Biochemist: The target is a phage tail assembly chaperone from Pseudomonas: MAKISILQNPTFKADVEIPRVGDKPVKVQFVFNYLDRDKLADFTDAGLSSSKEVRELLDKDPTVREVTAKILDHQIDQLQTIIASWGFEEELNESNLRALVGSAASVPEAILIAYHGAYKAAREGN

The starting nanobody, numbered sequentially along its chain, is: QVQLVETGGGLVQPGGSLKLSCAASGSISDIILMGWYRQAPGKQRELVATMGSKGTILSEDSVKGRFTISRDNAKNTVYLQMNSLKPEDTAVYYCNAFKAGPIIIFYWGQGTQVTVSS

Folding the sequences together gives this model.
Amino acid sequence: MAKISILQNPTFKADVEIPRVGDKPVKVQFVFNYLDRDKLADFTDAGLSSSKEVRELLDKDPTVREVTAKILDHQIDQLQTIIASWGFEEELNESNLRALVGSAASVPEAILIAYHGAYKAAREGN
Amino acid sequence: QVQLVETGGGLVQPGGSLKLSCAASGSISDIILMGWYRQAPGKQRELVATMGSKGTILSEDSVKGRFTISRDNAKNTVYLQMNSLKPEDTAVYYCNAFKAGPIIIFYWGQGTQVTVSS
Repeated sequence: MAKISILQNPTFKADVEIPRVGDKPVKVQFVFNYLDRDKLADFTDAGLSSSKEVRELLDKDPTVREVTAKILDHQIDQLQTIIASWGFEEELNESNLRALVGSAASVPEAILIAYHGAYKAAREGN
Repeated sequence: QVQLVETGGGLVQPGGSLKLSCAASGSISDIILMGWYRQAPGKQRELVATMGSKGTILSEDSVKGRFTISRDNAKNTVYLQMNSLKPEDTAVYYCNAFKAGPIIIFYWGQGTQVTVSS
């Protein structure tokens, strides 16, 4: 009889369609961190805090550069939390992640949508 | 999920005008910025103009005085009135919405081509 652990798998996989300038999108496999209840709460609080910071910045007569930089920093923080590994040839680190996001503005959306869909399925599909 | 549908692109002569529209639908609460980016061949996508939910307007210097962003809250639609168009304005224009919340997401439209050529 197989033994069943109370521990969840620490990661799950999903394919992400990465847009390519002047070309069709490519599918890249990502391995995402499974966030347990406590880590999901931390992630949620960080997102709410980041959203509050952007709202407050908008009230302070900001420049385009200030708003764009703040949002990018928050997107990178989110992606670093959820990504365990990726199918690109480059090593997963902050510098390469920023390069990826900077190469196509829709990349954070593609990753987060894939994460959310796969996370929900992994949590509910048992 | 937020869906963004752009209309209004086309071909226009230098000095001409176009008006872009972007209608948002779906889970549109907590959108705190909605506006327009553009991407010319071989260049990074760049902000053109965006509007905060409280009315703050951010525009790139190169379009100030020529482009005007506005919104119709009843229709969840933002507009970009583009006047005095130059060949340098040629690009695909993308509607963008920044949704605040526990997960920060930018949503993008499919894009509409604007071509300024004589």

Structural biologist: Every structure and every effect on binding here is a computed prediction, not a measurement.

Biochemist: What happens with the nanobody's isoleucine 32 to asparagine in CDR1, plus serine 59 to alanine in CDR2?

Structural biologist: Computed binding drops sharply, with no reliable pose. Ile32 normally rests against the target's Val54 and Arg55, while Ser59 only grazes its Val64. Losing that hydrophobic contact is the likelier cause, though the mutations come together.

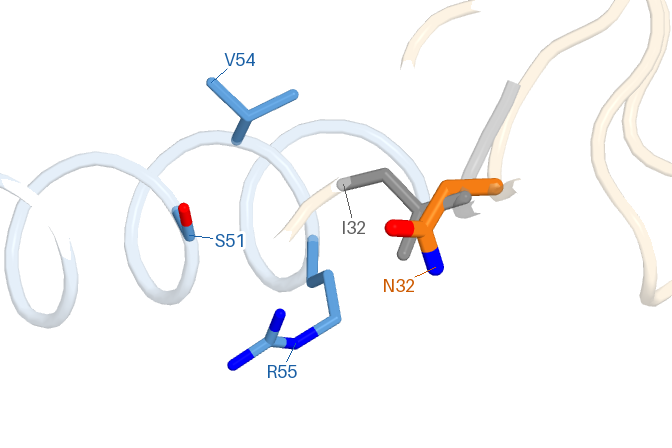
Isoleucine 32 to asparagine near target Ser51, Val54 and Arg55, with the old side chain gray, the new one orange and target residues blue. In every panel, a dashed line is a polar contact in that particular model; the text follows the consensus of the predictions, so the two can differ.

Biochemist: And aspartate 30 to phenylalanine in CDR1, with leucine 58 to arginine in CDR2?

Structural biologist: The modelled interface deteriorates badly, leaving the placement uncertain. The pair removes Asp30's salt bridge to target Arg55 and puts a charge where the nanobody's Leu58 meets the target's nonpolar Pro62 and Val67. Either could be responsible.

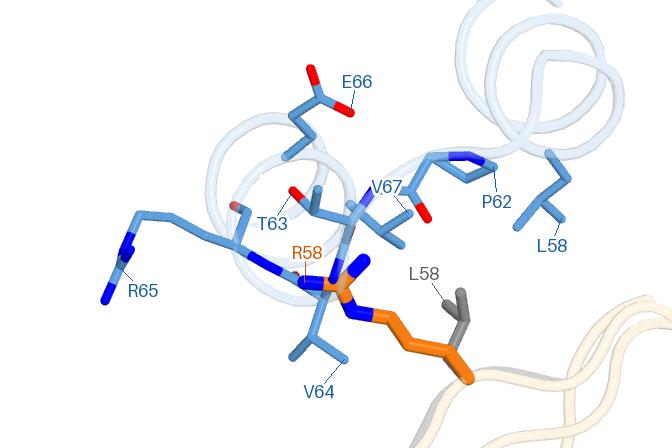
Leucine 58 to arginine, laid onto the earlier pose, near target Pro62, Val64 and Val67.

Biochemist: What about isoleucine 32 to glycine alone?

Structural biologist: That is expected to reduce affinity greatly, and again no dependable pose emerges. Glycine offers no side chain to target Val54 and Arg55, and it makes the loop more flexible. Position 32 seems to need nonpolar bulk.

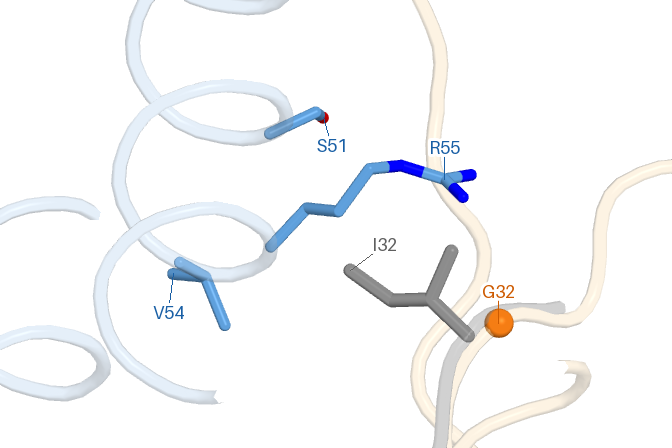
Isoleucine 32 to glycine near target Ser51, Val54 and Arg55.

Biochemist: In CDR3, how do isoleucine 103 to phenylalanine and isoleucine 104 to phenylalanine fare together?

Structural biologist: The modelled interface improves, making this the working design. Phe103 keeps the isoleucine's contacts with target Phe43, Leu112 and His116 and adds Tyr115. Ile104 touched the target's Ser50, His74 and Gln78; Phe104 also reaches Gly47, Ser51, Val54, Ile71 and Gln75. The rings probably fill the space between the target's helices more fully, though their shares can't be separated.

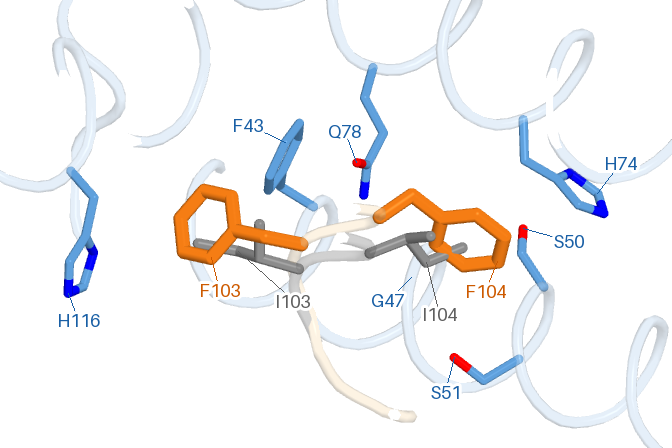
Isoleucines 103 and 104 to phenylalanine among target Phe43, Ser50, His74, Gln78 and His116.

Biochemist: Then leucine 58 to tryptophan, with phenylalanine 104 to threonine?

Structural biologist: This candidate is far inferior by the score and has no convincing pose. Small, polar threonine could hardly cover the surface that Phe104 does, and tryptophan may be too large beside target Pro62 and Val67.

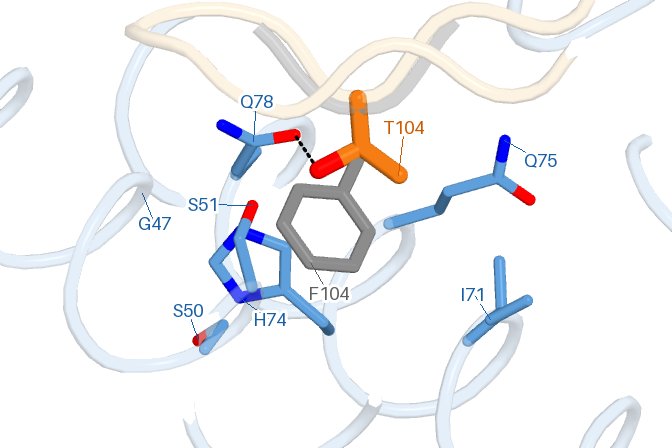
Phenylalanine 104 to threonine near target Ser50, Ile71, His74 and Gln78.

Biochemist: What does isoleucine 105 to arginine do in CDR3?

Structural biologist: It is expected to enhance affinity, so it joins the working design. Ile105 lay against target Leu112, whereas Arg105 forms a salt bridge with target Glu109. The nanobody's Phe106 also picks up target Gln75. Charge pairing plausibly explains the gain in this version of the loop.

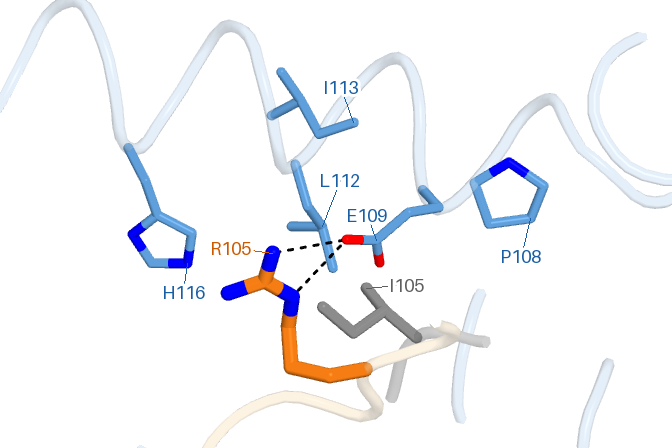
Isoleucine 105 to arginine near target Glu109, Leu112 and Ile113.

Biochemist: Suppose CDR3 takes alanine 100 to leucine, phenylalanine 103 to histidine and phenylalanine 104 to methionine.

Structural biologist: Computed binding goes down steeply. Leu100 settles against target Ser51, Val54 and Arg55, which alanine hardly reached. But His103 loses the target's Leu112 and Tyr115, and Met104 loses its Val54, Ile71, Gln75 and Gln78. Thinner packing at those two positions probably outweighs anything leucine adds.

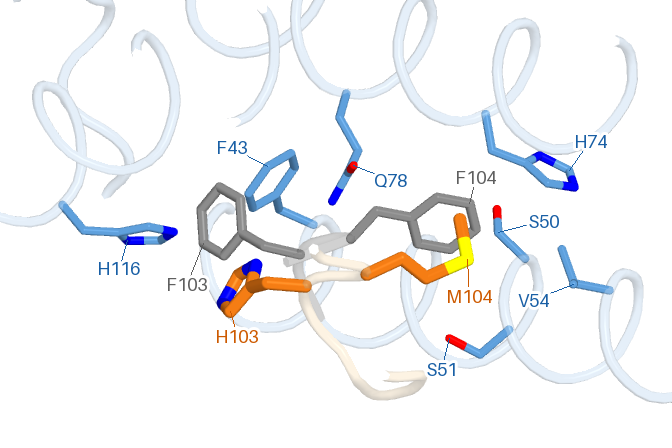
Phenylalanine 103 to histidine and phenylalanine 104 to methionine near target Phe43, Ser50, His74 and His116.

Biochemist: How about glycine 52 to serine in CDR2, with phenylalanine 98 to leucine and phenylalanine 106 to histidine in CDR3?

Structural biologist: The candidate is superior by the score, and all three are carried forward. Ser52 now brushes the target's Leu58, and Leu98 has a lighter hold on target Ile71 than phenylalanine had. His106 keeps a backbone hydrogen bond to target Glu109 but gives up Ile71 and Gln75. Elsewhere the nanobody's Ile32 gains target Leu58, while Phe103 loses target Phe43 and Tyr115. These contacts don't explain the improvement.

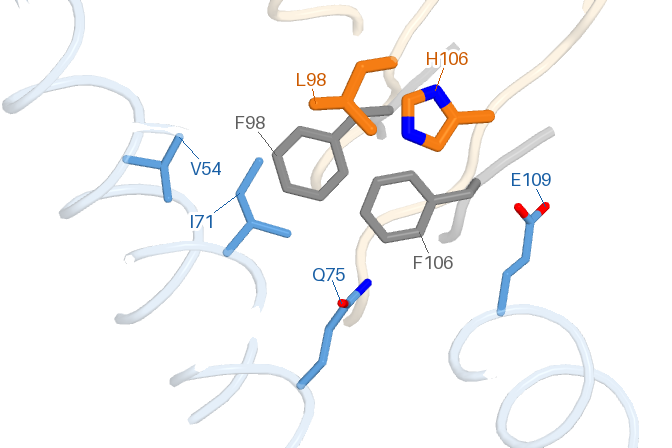
Phenylalanine 98 to leucine and phenylalanine 106 to histidine near target Ile71, Gln75 and Glu109.

Biochemist: And aspartate 30 to tyrosine and leucine 33 to valine in CDR1, with leucine 98 back to phenylalanine?

Structural biologist: Predicted binding falls a long way, with no trustworthy placement. Tyrosine cannot form Asp30's salt bridge to target Arg55, and valine may be too short to reach the target's Leu58 as Leu33 does. Earlier designs tolerated Phe98, so I suspect CDR1.

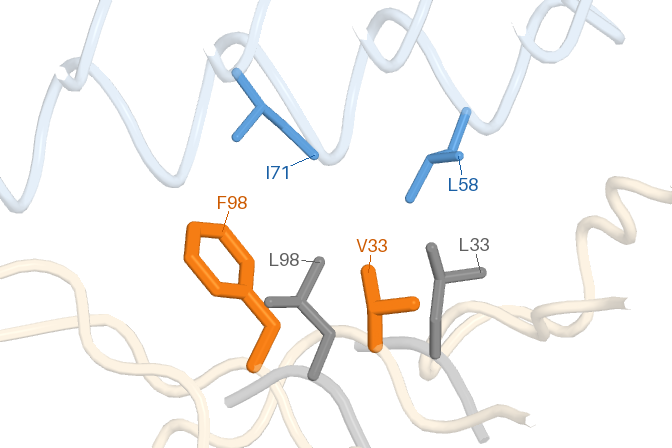
Leucine 98 to phenylalanine and leucine 33 to valine near target Leu58 and Ile71.

Biochemist: What comes of leucine 33 to histidine with leucine 58 to serine?

Structural biologist: The modelled interface deteriorates severely. His33 makes no lasting contact, where leucine leaned on the target's Leu58. The nanobody's own Leu58 covered target Pro62, Val64 and Val67, but serine only skims Val64. Polar side chains appear poorly suited to this greasy patch.

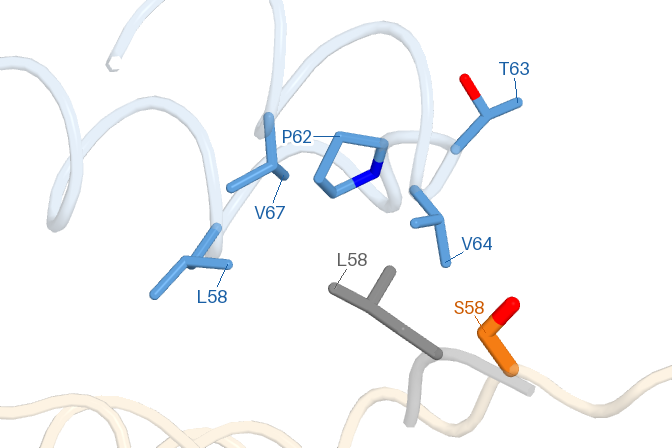
Leucine 58 to serine near target Pro62, Val64 and Val67.

Biochemist: What about phenylalanine 104 to leucine by itself?

Structural biologist: Computed binding is about level, so Phe104 stays. Leucine retains target Ile71 and His74 and loses Ser51 and Val54, while its backbone gains hydrogen bonds to the target's Gln75 and Gln78. A sizeable hydrophobic side chain can evidently serve here without being aromatic.

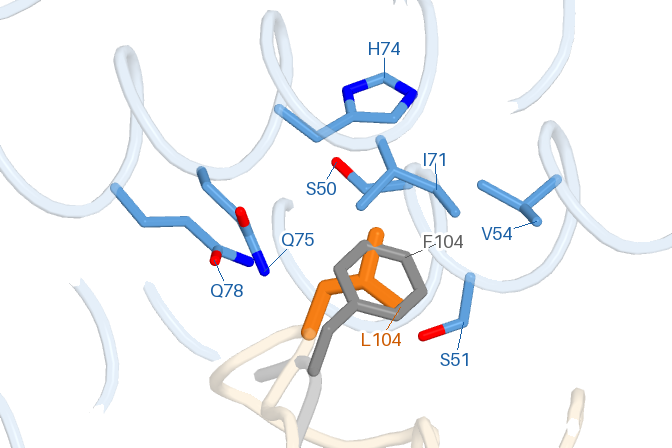
Phenylalanine 104 to leucine near target Ser51, Val54, Ile71 and His74.

Biochemist: And serine 59 to isoleucine, with glycine 101 to tyrosine in CDR3?

Structural biologist: Expected affinity hardly moves, and neither is kept. Ile59 loses serine's faint touch on target Val64. Tyr101 trades glycine's backbone hydrogen bond to target Ser51 for packing against Gly47 and Leu48, and the nanobody's Asp30 loses its salt bridge. Gains and losses may simply cancel.

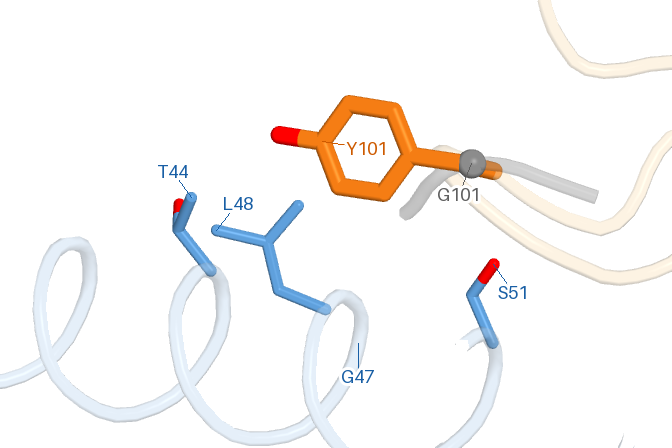
Glycine 101 to tyrosine near target Gly47, Leu48 and Ser51.

Biochemist: How does the combination of isoleucine 32 to phenylalanine, threonine 56 to arginine in CDR2 and glycine 101 to asparagine do?

Structural biologist: It is roughly equal by the score, so the working design stands. The pose shifts, and Phe32 covers the target's Ser51, Val54 and Arg55 instead of Arg55 and Leu58. Arg56 gives up threonine's hydrogen bond to the target's Leu58 backbone and pairs with target Asp59, while the nanobody's Lys54 and Asp30 lose their salt bridges. Asn101 loses the bond to target Ser51. This looks like an exchange of contacts with little net gain.

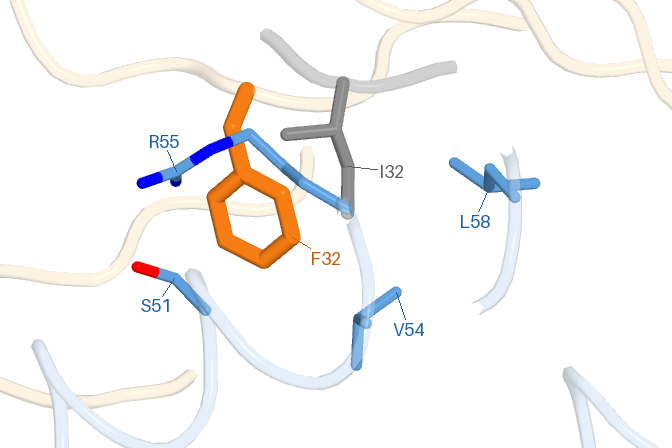
Isoleucine 32 to phenylalanine near target Ser51, Val54, Arg55 and Leu58.

Biochemist: In CDR3, what about proline 102 to leucine, with arginine 105 back to isoleucine?

Structural biologist: Computed binding goes up, and this becomes the working design. Leu102 keeps proline's contact with target Thr44 and its backbone bond to Gln78, but leaves Leu48. Ile105 lacks the salt bridge yet still lies against target Glu109 and Ile113. Meanwhile Phe103 gains target Phe43 and Gln78, and Ala100's backbone bonds to target Arg55. Removing proline's constraint may let the loop seat better, though neither mutation is isolated here.

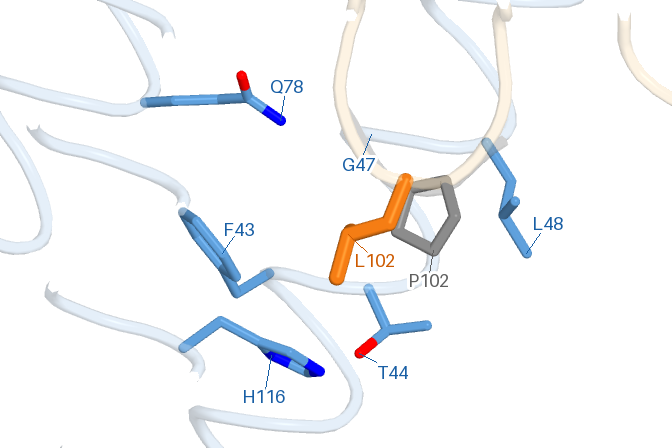
Proline 102 to leucine near target Phe43, Thr44, Leu48 and Gln78.

Biochemist: And leucine 58 to isoleucine, with histidine 106 to tyrosine?

Structural biologist: That pair is expected to reduce affinity. Ile58 only brushes target Pro62 and Val64, where leucine sat firmly on Pro62 and Val67. Tyr106 keeps the backbone bond to target Glu109, but its packing moves from there to Ala105. Isoleucine branches closer to the backbone and may fit less well, though tyrosine could contribute.

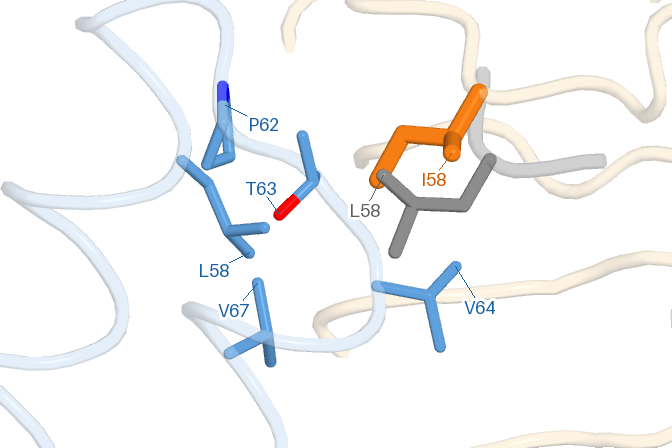
Leucine 58 to isoleucine near target Pro62, Val64 and Val67.

Biochemist: What happens with leucine 33 to isoleucine and alanine 100 to tyrosine?

Structural biologist: The candidate is much inferior by the score, and its pose is unresolved. Ala100's backbone bonds to target Ser51 and Arg55, so a large ring might crowd that close approach. Ile33 may also fit the target's Leu58 less well than leucine does.

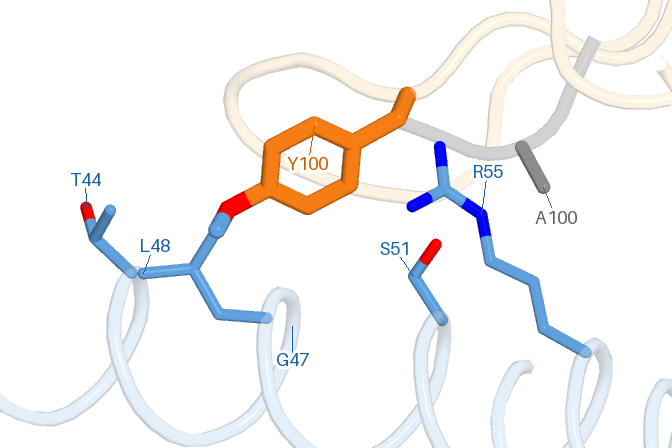
Alanine 100 to tyrosine near target Leu48, Ser51 and Arg55.

Biochemist: And leucine 33 to tyrosine, lysine 54 to histidine in CDR2 and leucine 102 to isoleucine?

Structural biologist: The modelled interface deteriorates. Tyr33 adds target Val67 to its contact with target Leu58, and Ile102 adds target Leu48. However, His54 swaps lysine's salt bridge to target Asp59 for a hydrogen bond and packing. The nanobody's Leu47, Thr56 and Leu58 also lose their respective links to target Val64, the Leu58 backbone and Pro62. Weaker charge pairing and disturbed neighbors may outweigh the additions.

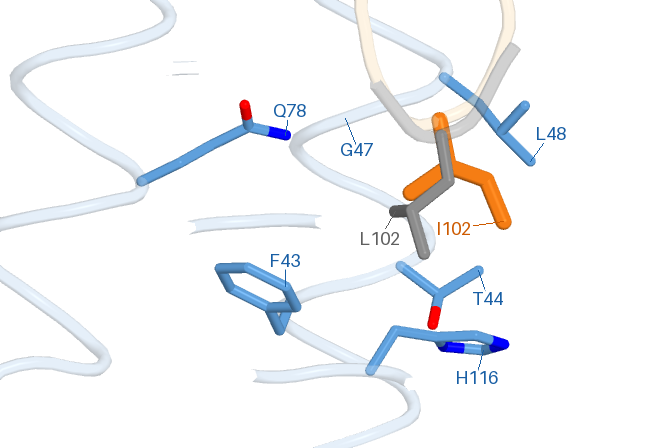
Leucine 102 to isoleucine near target Thr44, Leu48 and Gln78.

Biochemist: Which design is best overall?

Structural biologist: The working design, which has a confidently modelled interface and far better predicted binding than the start. It carries Ser52, Leu98, Leu102, Phe103, Phe104 and His106, with position 105 back at isoleucine: QVQLVETGGGLVQPGGSLKLSCAASGSISDIILMGWYRQAPGKQRELVATMSSKGTILSEDSVKGRFTISRDNAKNTVYLQMNSLKPEDTAVYYCNALKAGLFFIHYWGQGTQVTVSS

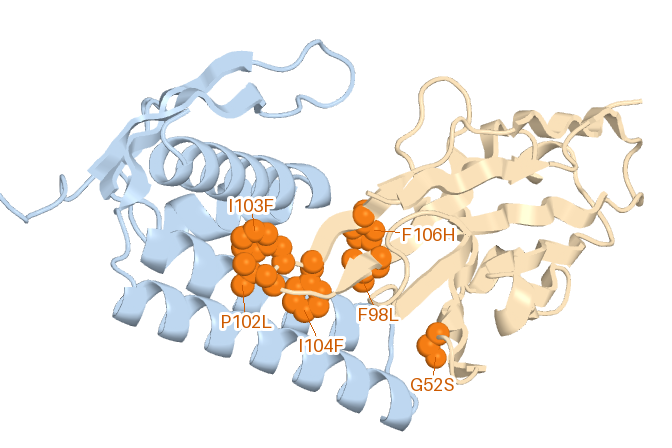
The final complex, with the target pale blue, the nanobody pale orange and side chains that differ from the start as orange spheres.

Biochemist: So what does this target want from a binder?

Structural biologist: The predictions favor a hydrophobic CDR3 laid against its helices. Phe103 meets target Phe43, Leu112 and His116, and phenylalanine or leucine at 104 meets target Ile71 and His74. The backbone at 100 to 102 bonds to the target's Ser51, Arg55 and Gln78, and small alanine looks safest at 100. Position 105 can face target Glu109 with arginine or, alongside Leu102, isoleucine.

Outside CDR3, they favor nonpolar bulk at 32 and leucines at 33 and 58, covering the target's Leu58, Pro62 and Val67. Asp30 and Lys54 complement target Arg55 and Asp59, although some candidates hold level without those bridges. The clearest thing to avoid is stripping the side chain from 32. On evidence from combined mutations, the predictions also disfavor polar residues at 33, 58, 103 and 104, any other replacement tried for the two leucines, bulk at 100 and aromatics at 30.